The target is the bifunctional adenosylcobalamin biosynthesis protein from Paracoccaceae.

Target sequence: MTKSILITGGARSGKSTLAERLALSLGPTAIYIATAEPRDAEMADRIARHQARRGGEWTTLAEPLALAQALRDSDGQAPRLVDCLTLWLSNLMLAGQDWEAAVQELADLLPRLASPVVLVTNEVGSGIVPDNALARAFRDAAGLTNQRIATACDELWLCVAGHPLKVKPQ

Starting binder: SEFEEYLEKLLEAGNILSFFVMRYMLKKMEKQEKEKEEGDDDDELKLKFSKEERKILKKYAKKFKDKFYEFWDEMQ

Folding the sequences together gives this model.
């Protein structure tokens, strides 16, 4: 039985620190799956610098779109840390892909994986932007994504001001 | 202009919603520039920027990217 964990919270809530600790509690090494797109040299450099800071327990895969396939390809090797679902959703919507189908594919896959997965997401609904239908569509899609992935995961954690709260199971 | 004021408001907001909008606008502008080179496909775009709006958006492109990179660093 593998363990799947979704971690959510606001910006600077401590969720990245929690995610890293949980992943390394599930195995001696871990795989960091970055959903940031290395579209230019500056972003690629930033991803590499963050990889170097994580230490030798970590290897890094960059996969901005085909997240389910990245999880299949890495399954059985080590715990995975997916950072993050929110940016992954943004990438899908910008690419014009069927994000709802991709989210469902991930949700269906999570209970079938052999090695653990820790996924980081964000609470998006409280942000303020100028009036914009695109921002509202993304906010709504992010909420639906979080709900579906949380349902598929074994655990859900909420980070509040650096303090983790296990929301599921209860 | 109203367009420039809107872009400044996106920069000021600096949250994950505003970054989605910034990324979307830049992607659509780039697609519009490509299709202009290939002919008549511009009429089928839902979001179209005028020539003046594209000039303004190009001036903001680096600011948007720099702001997103800073945000991404802080999320790590």
């Amino acid at each position: 039985m593998t363990k799947s964990i979704l971690i959510t919270g606001g910006a600077r809530s401590g969720k990245s620190t929690l995610a890293e600790r949980l992943a390394l509690s599930l195995g001696p090494t871990a795989i960091y799956i970055a959903t940031a797109e290395p579209r230019d040299a500056e972003m690629a450099d930033r991803i590499a610098r963050h990889q170097a800071r994580r230490g030798g327990e970590w290897t890094t895969l960059a996969e901005p779109l085909a997240l389910a396939q990245a999880l299949r390809d890495s399954d059985g090797q080590a715990p995975r840390l997916v950072d993050c679902l929110t940016l992954w959703l943004s990438n899908l919507m910008l690419a014009g892909q069927d994000w709802e189908a991709a989210v469902q594919e991930l949700a269906d896959l999570l209970p079938r994986l052999a090695s653990p997965v820790v996924l980081v997401t964000n609470e998006v609904g409280s942000g303020i932007v100028p009036d914009n239908a695109l921002a509202r569509a993304f906010r709504d899609a992010a909420g639906l994504t979080n709900q579906r992935i949380a349902t598929a995961c074994d655990e859900l954690w909420l980070c509040v001001a650096g303090h983790p709260l296990k929301v599921k199971p209860q | 202009s109203e367009f420039e004021e809107y872009l400044e408001k996106l920069l000021e907001a600096g949250n994950i919603l505003s970054f989605f909008v910034m990324r979307y606008m830049l992607k659509k502008m780039e697609k519009q520039e490509k299709e202009k080179e290939e002919g008549d496909d511009d009429d089928e775009l839902k979001l179209k920027f005028s020539k003046e709006e594209r000039k303004i958006l190009k001036k903001y492109a680096k600011k948007f990217k720099d702001k997103f990179y800073e945000f991404w660093d802080e999320m790590q």

All structures and binding changes described here are computed predictions, not measurements.

The first candidate changes binder Lys62 to Pro and Met75 to Asn, and is predicted to leave the complex about as stable. Position 62 has no lasting contact with the target. In the third helix, Asn75 keeps the backbone hydrogen bond to target Ser16 and adds one to the backbone of target Arg12, while binder Leu17 loses target Val124. The starting binder remains the parent sequence.

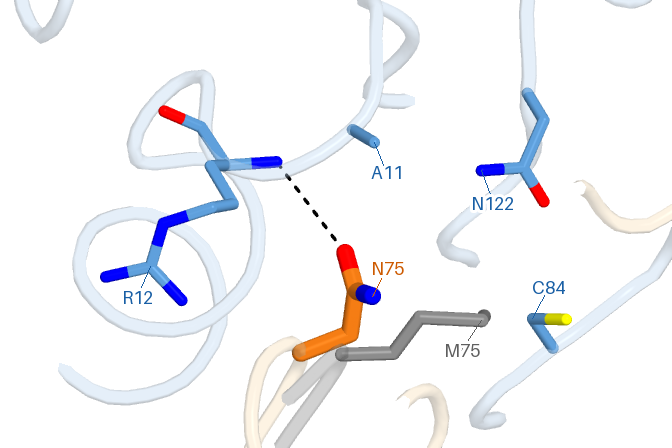
Met75 to Asn near target Ala11, Arg12, Cys84 and Asn122, with the old side chain gray, the new one orange and target residues blue. Only one of the repeated predictions is pictured each time, with dashes for its possible hydrogen bonds; the text counts only contacts that most of the models share.

Replacing Leu7 with Phe, Lys9 with Glu and Lys46 with Glu is expected to reduce affinity. Of these, only position 9, in the first helix, touches the target, resting on Pro130 with either charge. Binder Phe20 loses target Leu134 as binder Met25 reaches it, but the contacts offer no clear cause. The replacements are dropped.

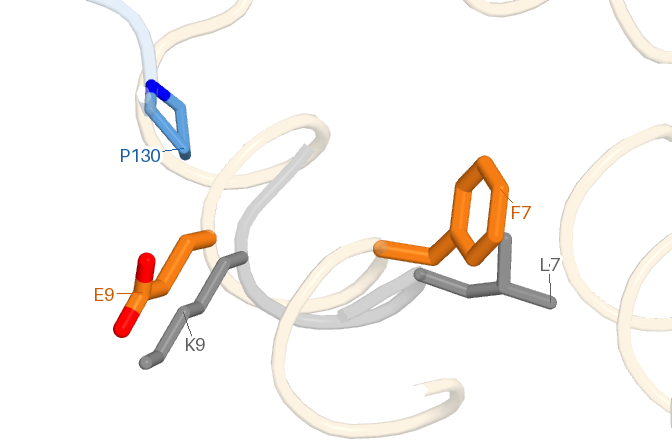
Lys9 to Glu and Leu7 to Phe, with target Pro130.

Tyr6 to Asp with Arg23 to Ala leaves predicted affinity essentially unchanged. Asp6 gives up the tyrosine's contact with target Pro130 and hydrogen bond to Asn132. In the second helix, Ala23 still meets target Leu94 but cannot hydrogen-bond to Ser90 and Asn91. These bonds appear dispensable, though the parent sequence stays.

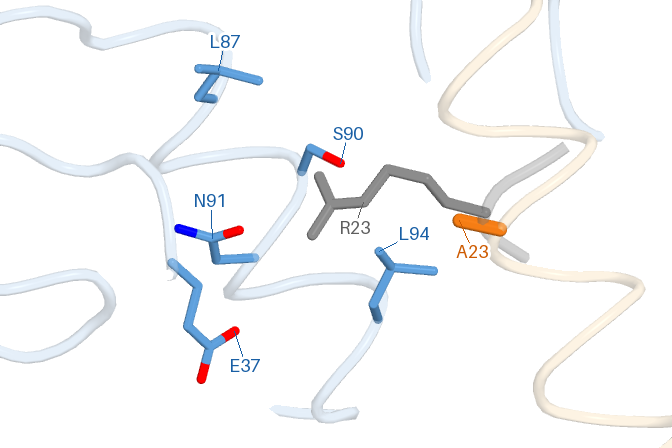
Arg23 to Ala near target Leu87, Ser90, Asn91 and Leu94.

A candidate combining Ile16 to Ala, Leu17 to Glu and Glu74 to Asp has no clear effect on predicted stability. At the start of the second helix, Ala16 only grazes target Thr86 and Val124, where isoleucine packed. Glu17 retains contact with target Val124, Val129 and Arg139 and hydrogen-bonds to the Gly125 backbone. Asp74 forms a salt bridge with target Arg12, which the glutamate hardly reached. Gains and losses may cancel, and nothing is carried forward.

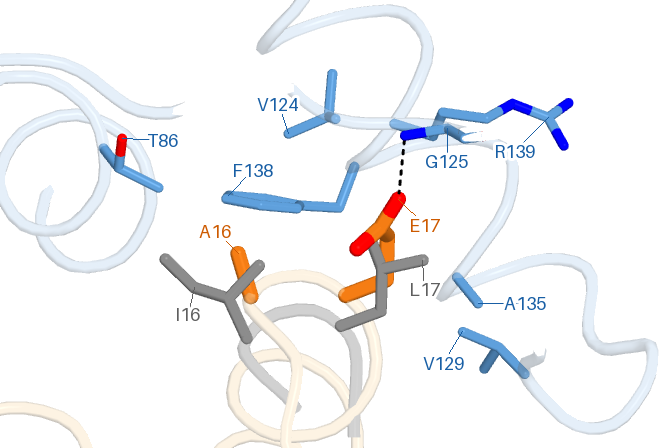
Leu17 to Glu and Ile16 to Ala near target Thr86, Val124, Gly125 and Phe138.

Ile16 to Ala and Leu17 to Glu, now with Gln76 to His, are again expected to leave affinity about level. Ala16 sits loosely and Glu17 bonds to target Gly125, as before. The terminal His76 trades a hydrogen bond to target Tyr32 for bonds to His50 and Asp83, while binder Asp73 loses its own bond to His50. The parent sequence is retained.

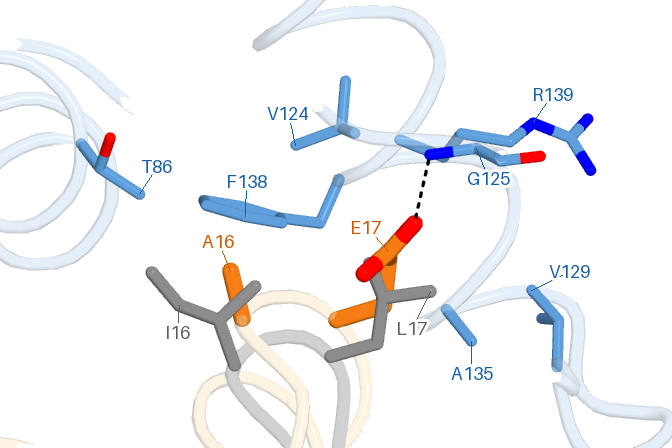
Leu17 to Glu and Ile16 to Ala, with target Val124, Gly125, Val129 and Arg139.

Together, Leu17 to Glu, Tyr24 to Val and Glu74 to Asp are predicted to stabilize the complex. Glu17 lies against target Val124, Val129 and Phe138 while bonding to the Gly125 backbone, so it supplies both packing and a polar tip. Val24 covers target Leu94 and Leu134 with less bulk than tyrosine, and Asp74 pairs with target Arg12. Glu17 and Asp74 brought no gain alongside Ala16, so Val24 or the retained Ile16, now touching target Phe138, may make the difference. This candidate becomes the parent sequence.

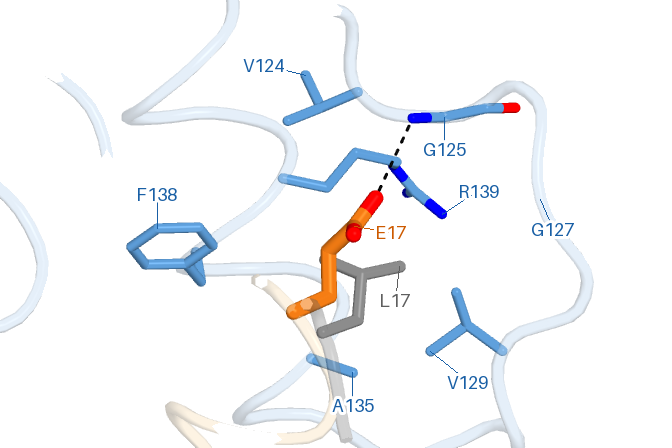
Leu17 to Glu among target Val124, Gly125, Val129 and Phe138.

Changing Tyr69 to Asp and Asp74 to Tyr is predicted to destabilize the complex. In the third helix, Tyr69 hydrogen-bonded to target Asp40 and packed along Glu42, Met43 and Arg46. Asp69 keeps only the Arg46 contact and places a negative charge near Glu42. Tyr74 lies on target Ala11 and Arg12 but forfeits the salt bridge. Either charge change could be costly, and neither is kept.

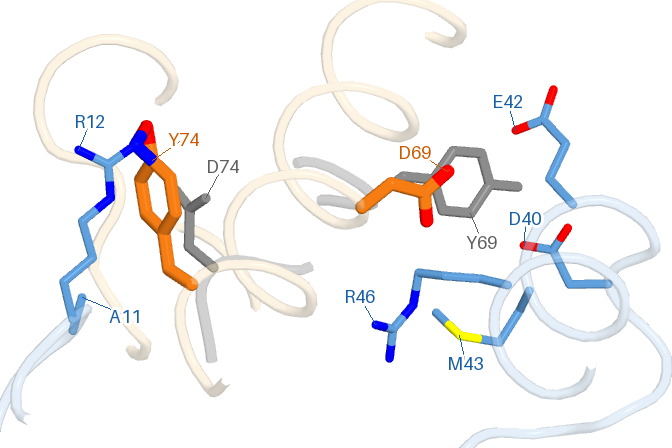
Tyr69 to Asp and Asp74 to Tyr, with target Arg12, Asp40, Glu42, Met43 and Arg46.

Lower affinity is expected from Leu10 to His with Glu17 to Arg. His10 rests on target Pro130, as leucine did. Arg17 hydrogen-bonds to the backbone of target Val124, Ser126 and Gly127 but leaves Phe138, and binder Phe20 loses target Leu134. The new bonds may not repay the lost hydrophobic packing, and the parent sequence stands.

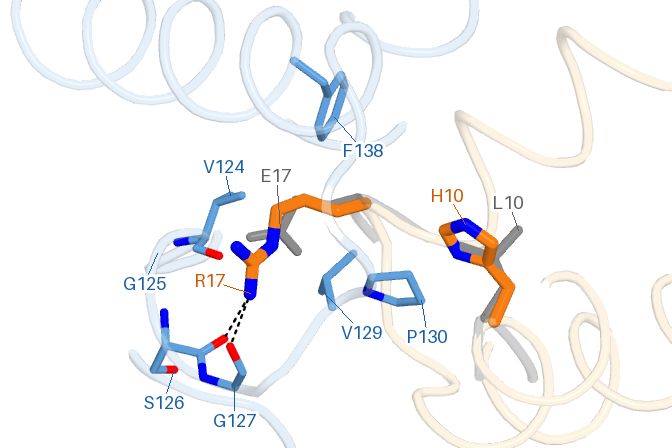
Glu17 to Arg and Leu10 to His near target Val124, Ser126, Gly127, Pro130 and Phe138.

The next candidate, with Lys9 to Met, Glu17 to His and Val24 to Gly, is also expected to reduce affinity. Met9 settles on target Pro130, and His17 bonds to the backbone of target Ala135 instead of Gly125. Gly24 scarcely reaches target Leu94 and Leu134, and binder Val21 loses Leu134 too. Glycine plausibly both uncovers this greasy patch and loosens the second helix. The candidate is set aside.

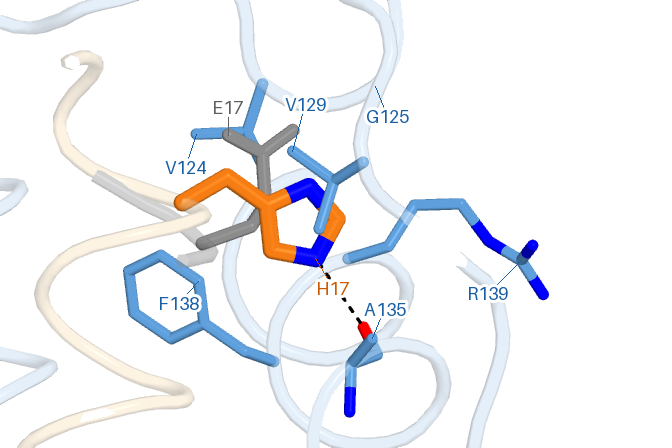
Glu17 to His near target Val124, Gly125, Ala135, Phe138 and Arg139.

Phe71 to Trp with Met75 to Asn is expected to enhance affinity. Trp71 brushes target Cys84 and Asn122, whereas phenylalanine had no steady partner. Asn75 exchanges methionine's contact with target Cys84 for packing on Ala11 and hydrogen bonds to Lys15 and Asn122, which suits an amide in this polar site. Asn75 gave no gain earlier, when it lacked these bonds, so its value may depend on Trp71 or the other changes since. Both replacements enter the parent sequence.

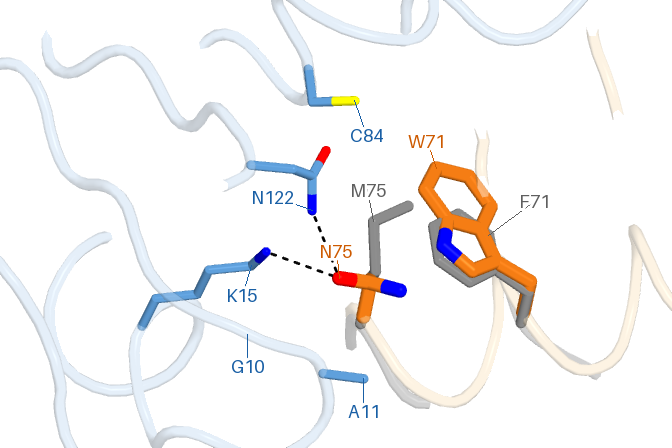
Met75 to Asn and Phe71 to Trp near target Ala11, Lys15, Cys84 and Asn122.

With Ile16 to Arg and Phe68 to Trp, the complex is predicted to be destabilized. Arg16 keeps contact with target Thr86 and Phe138 and bonds to the Asn122 backbone, but neighboring binder Glu17 loses target Val124, Gly125 and Phe138. Trp68 makes only glancing contact with target Leu87, on which phenylalanine packed. Either larger side chain may fit poorly, and both are discarded.

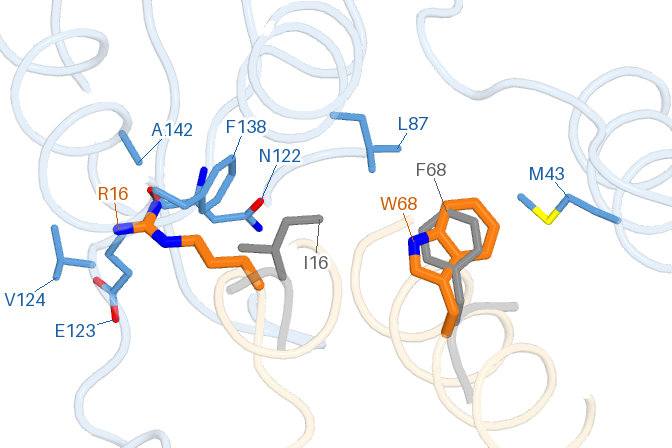
Ile16 to Arg and Phe68 to Trp, with target Leu87, Asn122, Val124 and Phe138.

Predicted affinity holds steady for Ile16 to Ala with Gly39 to Met. Ala16 loses target Thr86 but still meets Phe138, and position 39 lies in a binder loop with no regular target contact. A small residue thus seems tolerated at 16, which weakens the case for isoleucine driving the earlier gain. The parent sequence is unchanged.

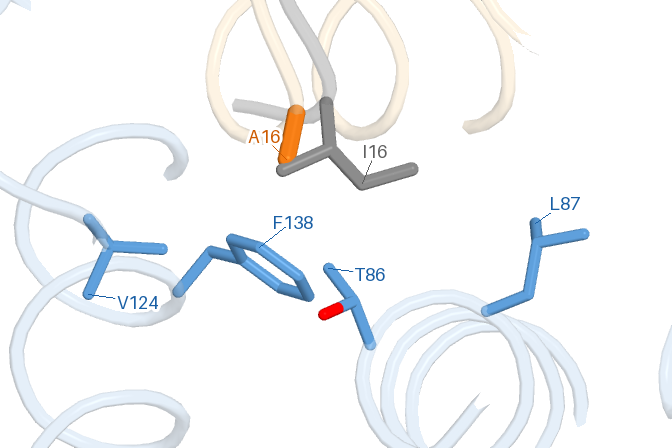
Ile16 to Ala near target Thr86, Leu87, Val124 and Phe138.

Glu35 to Asn, Glu44 to Pro and Trp72 to Tyr are jointly predicted to destabilize the complex. Only position 72 steadily engages the target, where tryptophan spans Met43, Arg46, Ile47 and His50 along a helix. The smaller tyrosine reaches target Ala36 but loses Arg46 and Ile47. That is the likeliest cause, although the other replacements could affect the fold. None is adopted.

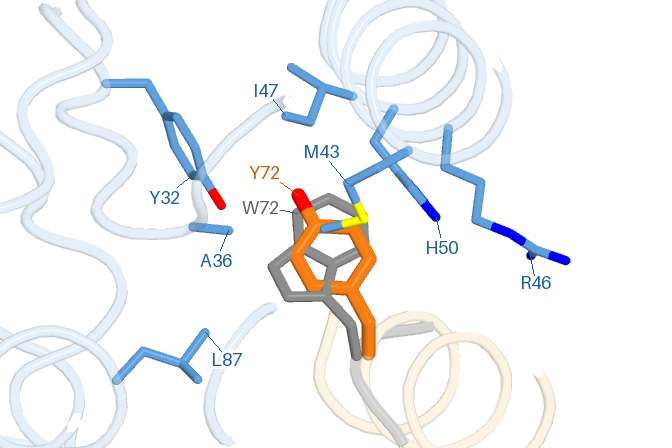
Trp72 to Tyr against target Ala36, Met43, Arg46, Ile47 and His50.

Pairing Arg23 to Leu with Tyr69 to Met is expected to reduce affinity. Leu23 packs on target Arg39 and Leu94 without arginine's hydrogen bonds, a loss tolerated earlier with alanine. Suspicion therefore falls on Met69, which loses target Asp40 and Glu42, while nearby binder Trp72 comes away from target Met43 and Arg46. New salt bridges from binder Lys65 apparently do not compensate, and the parent sequence stays.

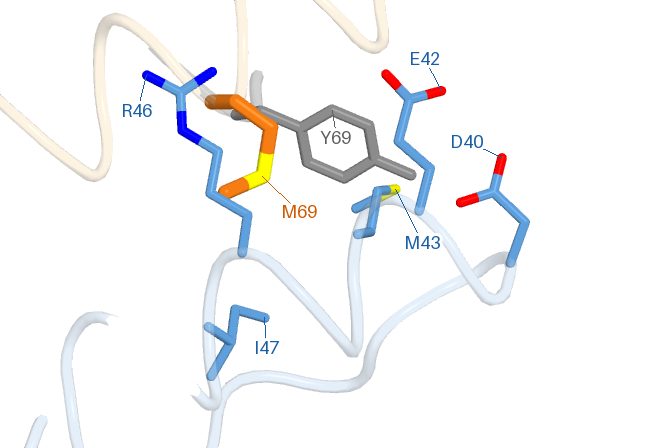
Tyr69 to Met beside target Asp40, Glu42, Met43 and Arg46.

A less stable complex is predicted for Ala13 to Gly with Lys27 to Gln. Position 13 skims target Ile128 either way, and Gln27 preserves lysine's packing and hydrogen bond at target Leu94. These contacts do not explain the result, though glycine might weaken the end of the first helix. The replacements are not kept.

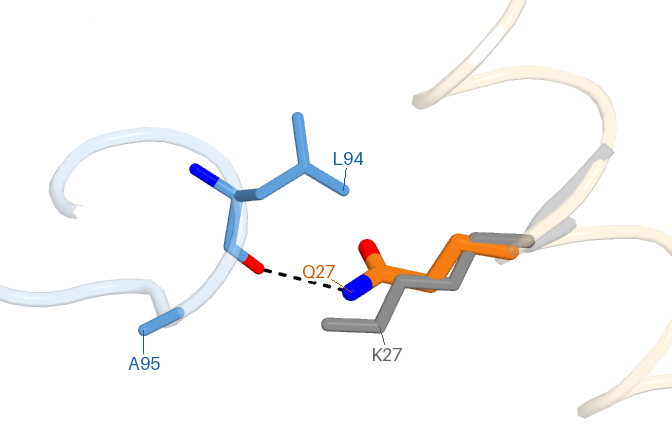
Lys27 to Gln beside target Leu94 and Ala95.

The best design overall carries Leu17 to Glu, Tyr24 to Val, Phe71 to Trp, Glu74 to Asp and Met75 to Asn. It has a confidently modeled interface and is expected to bind more tightly than the starting binder.

Final sequence: SEFEEYLEKLLEAGNIESFFVMRVMLKKMEKQEKEKEEGDDDDELKLKFSKEERKILKKYAKKFKDKFYEWWDDNQ

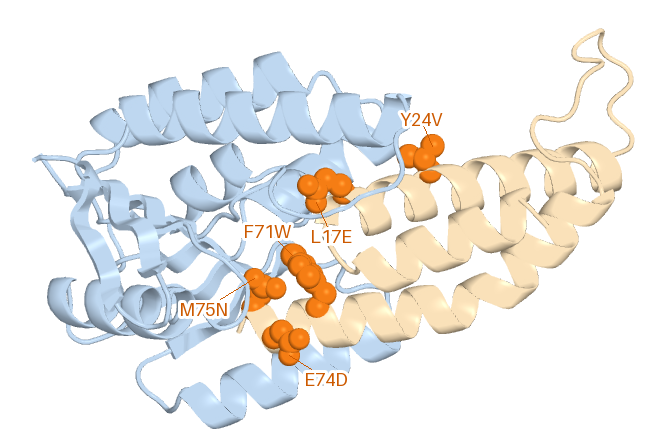
The final complex, with the target pale blue, the binder pale orange and the changed side chains as orange spheres.

For this target, the predictions favor a binder that grips with its second and third helices, although every replacement was tested in combination. On the second helix, they favor hydrophobic Phe20, Val21 and Val24 over the patch around target Met93, Leu134 and Phe138, with Glu17 reaching the target Gly125 backbone. On the third, they favor aromatic Phe68 on target Leu87, and Tyr69 and Trp72 along the target helix bearing Met43 and Arg46. They also favor Asp74 against target Arg12, and Asn75, accompanied by Trp71, bonding to target Lys15 and Asn122.

Binder position 16 tolerates alanine, and the hydrogen bonds from positions 6 and 23 look optional. The predictions argue against glycine at binder positions 13 and 24, arginine at 16 or 17, histidine at 17, tryptophan at 68, a smaller ring at 72, and giving up Tyr69, particularly for an acid beside target Glu42.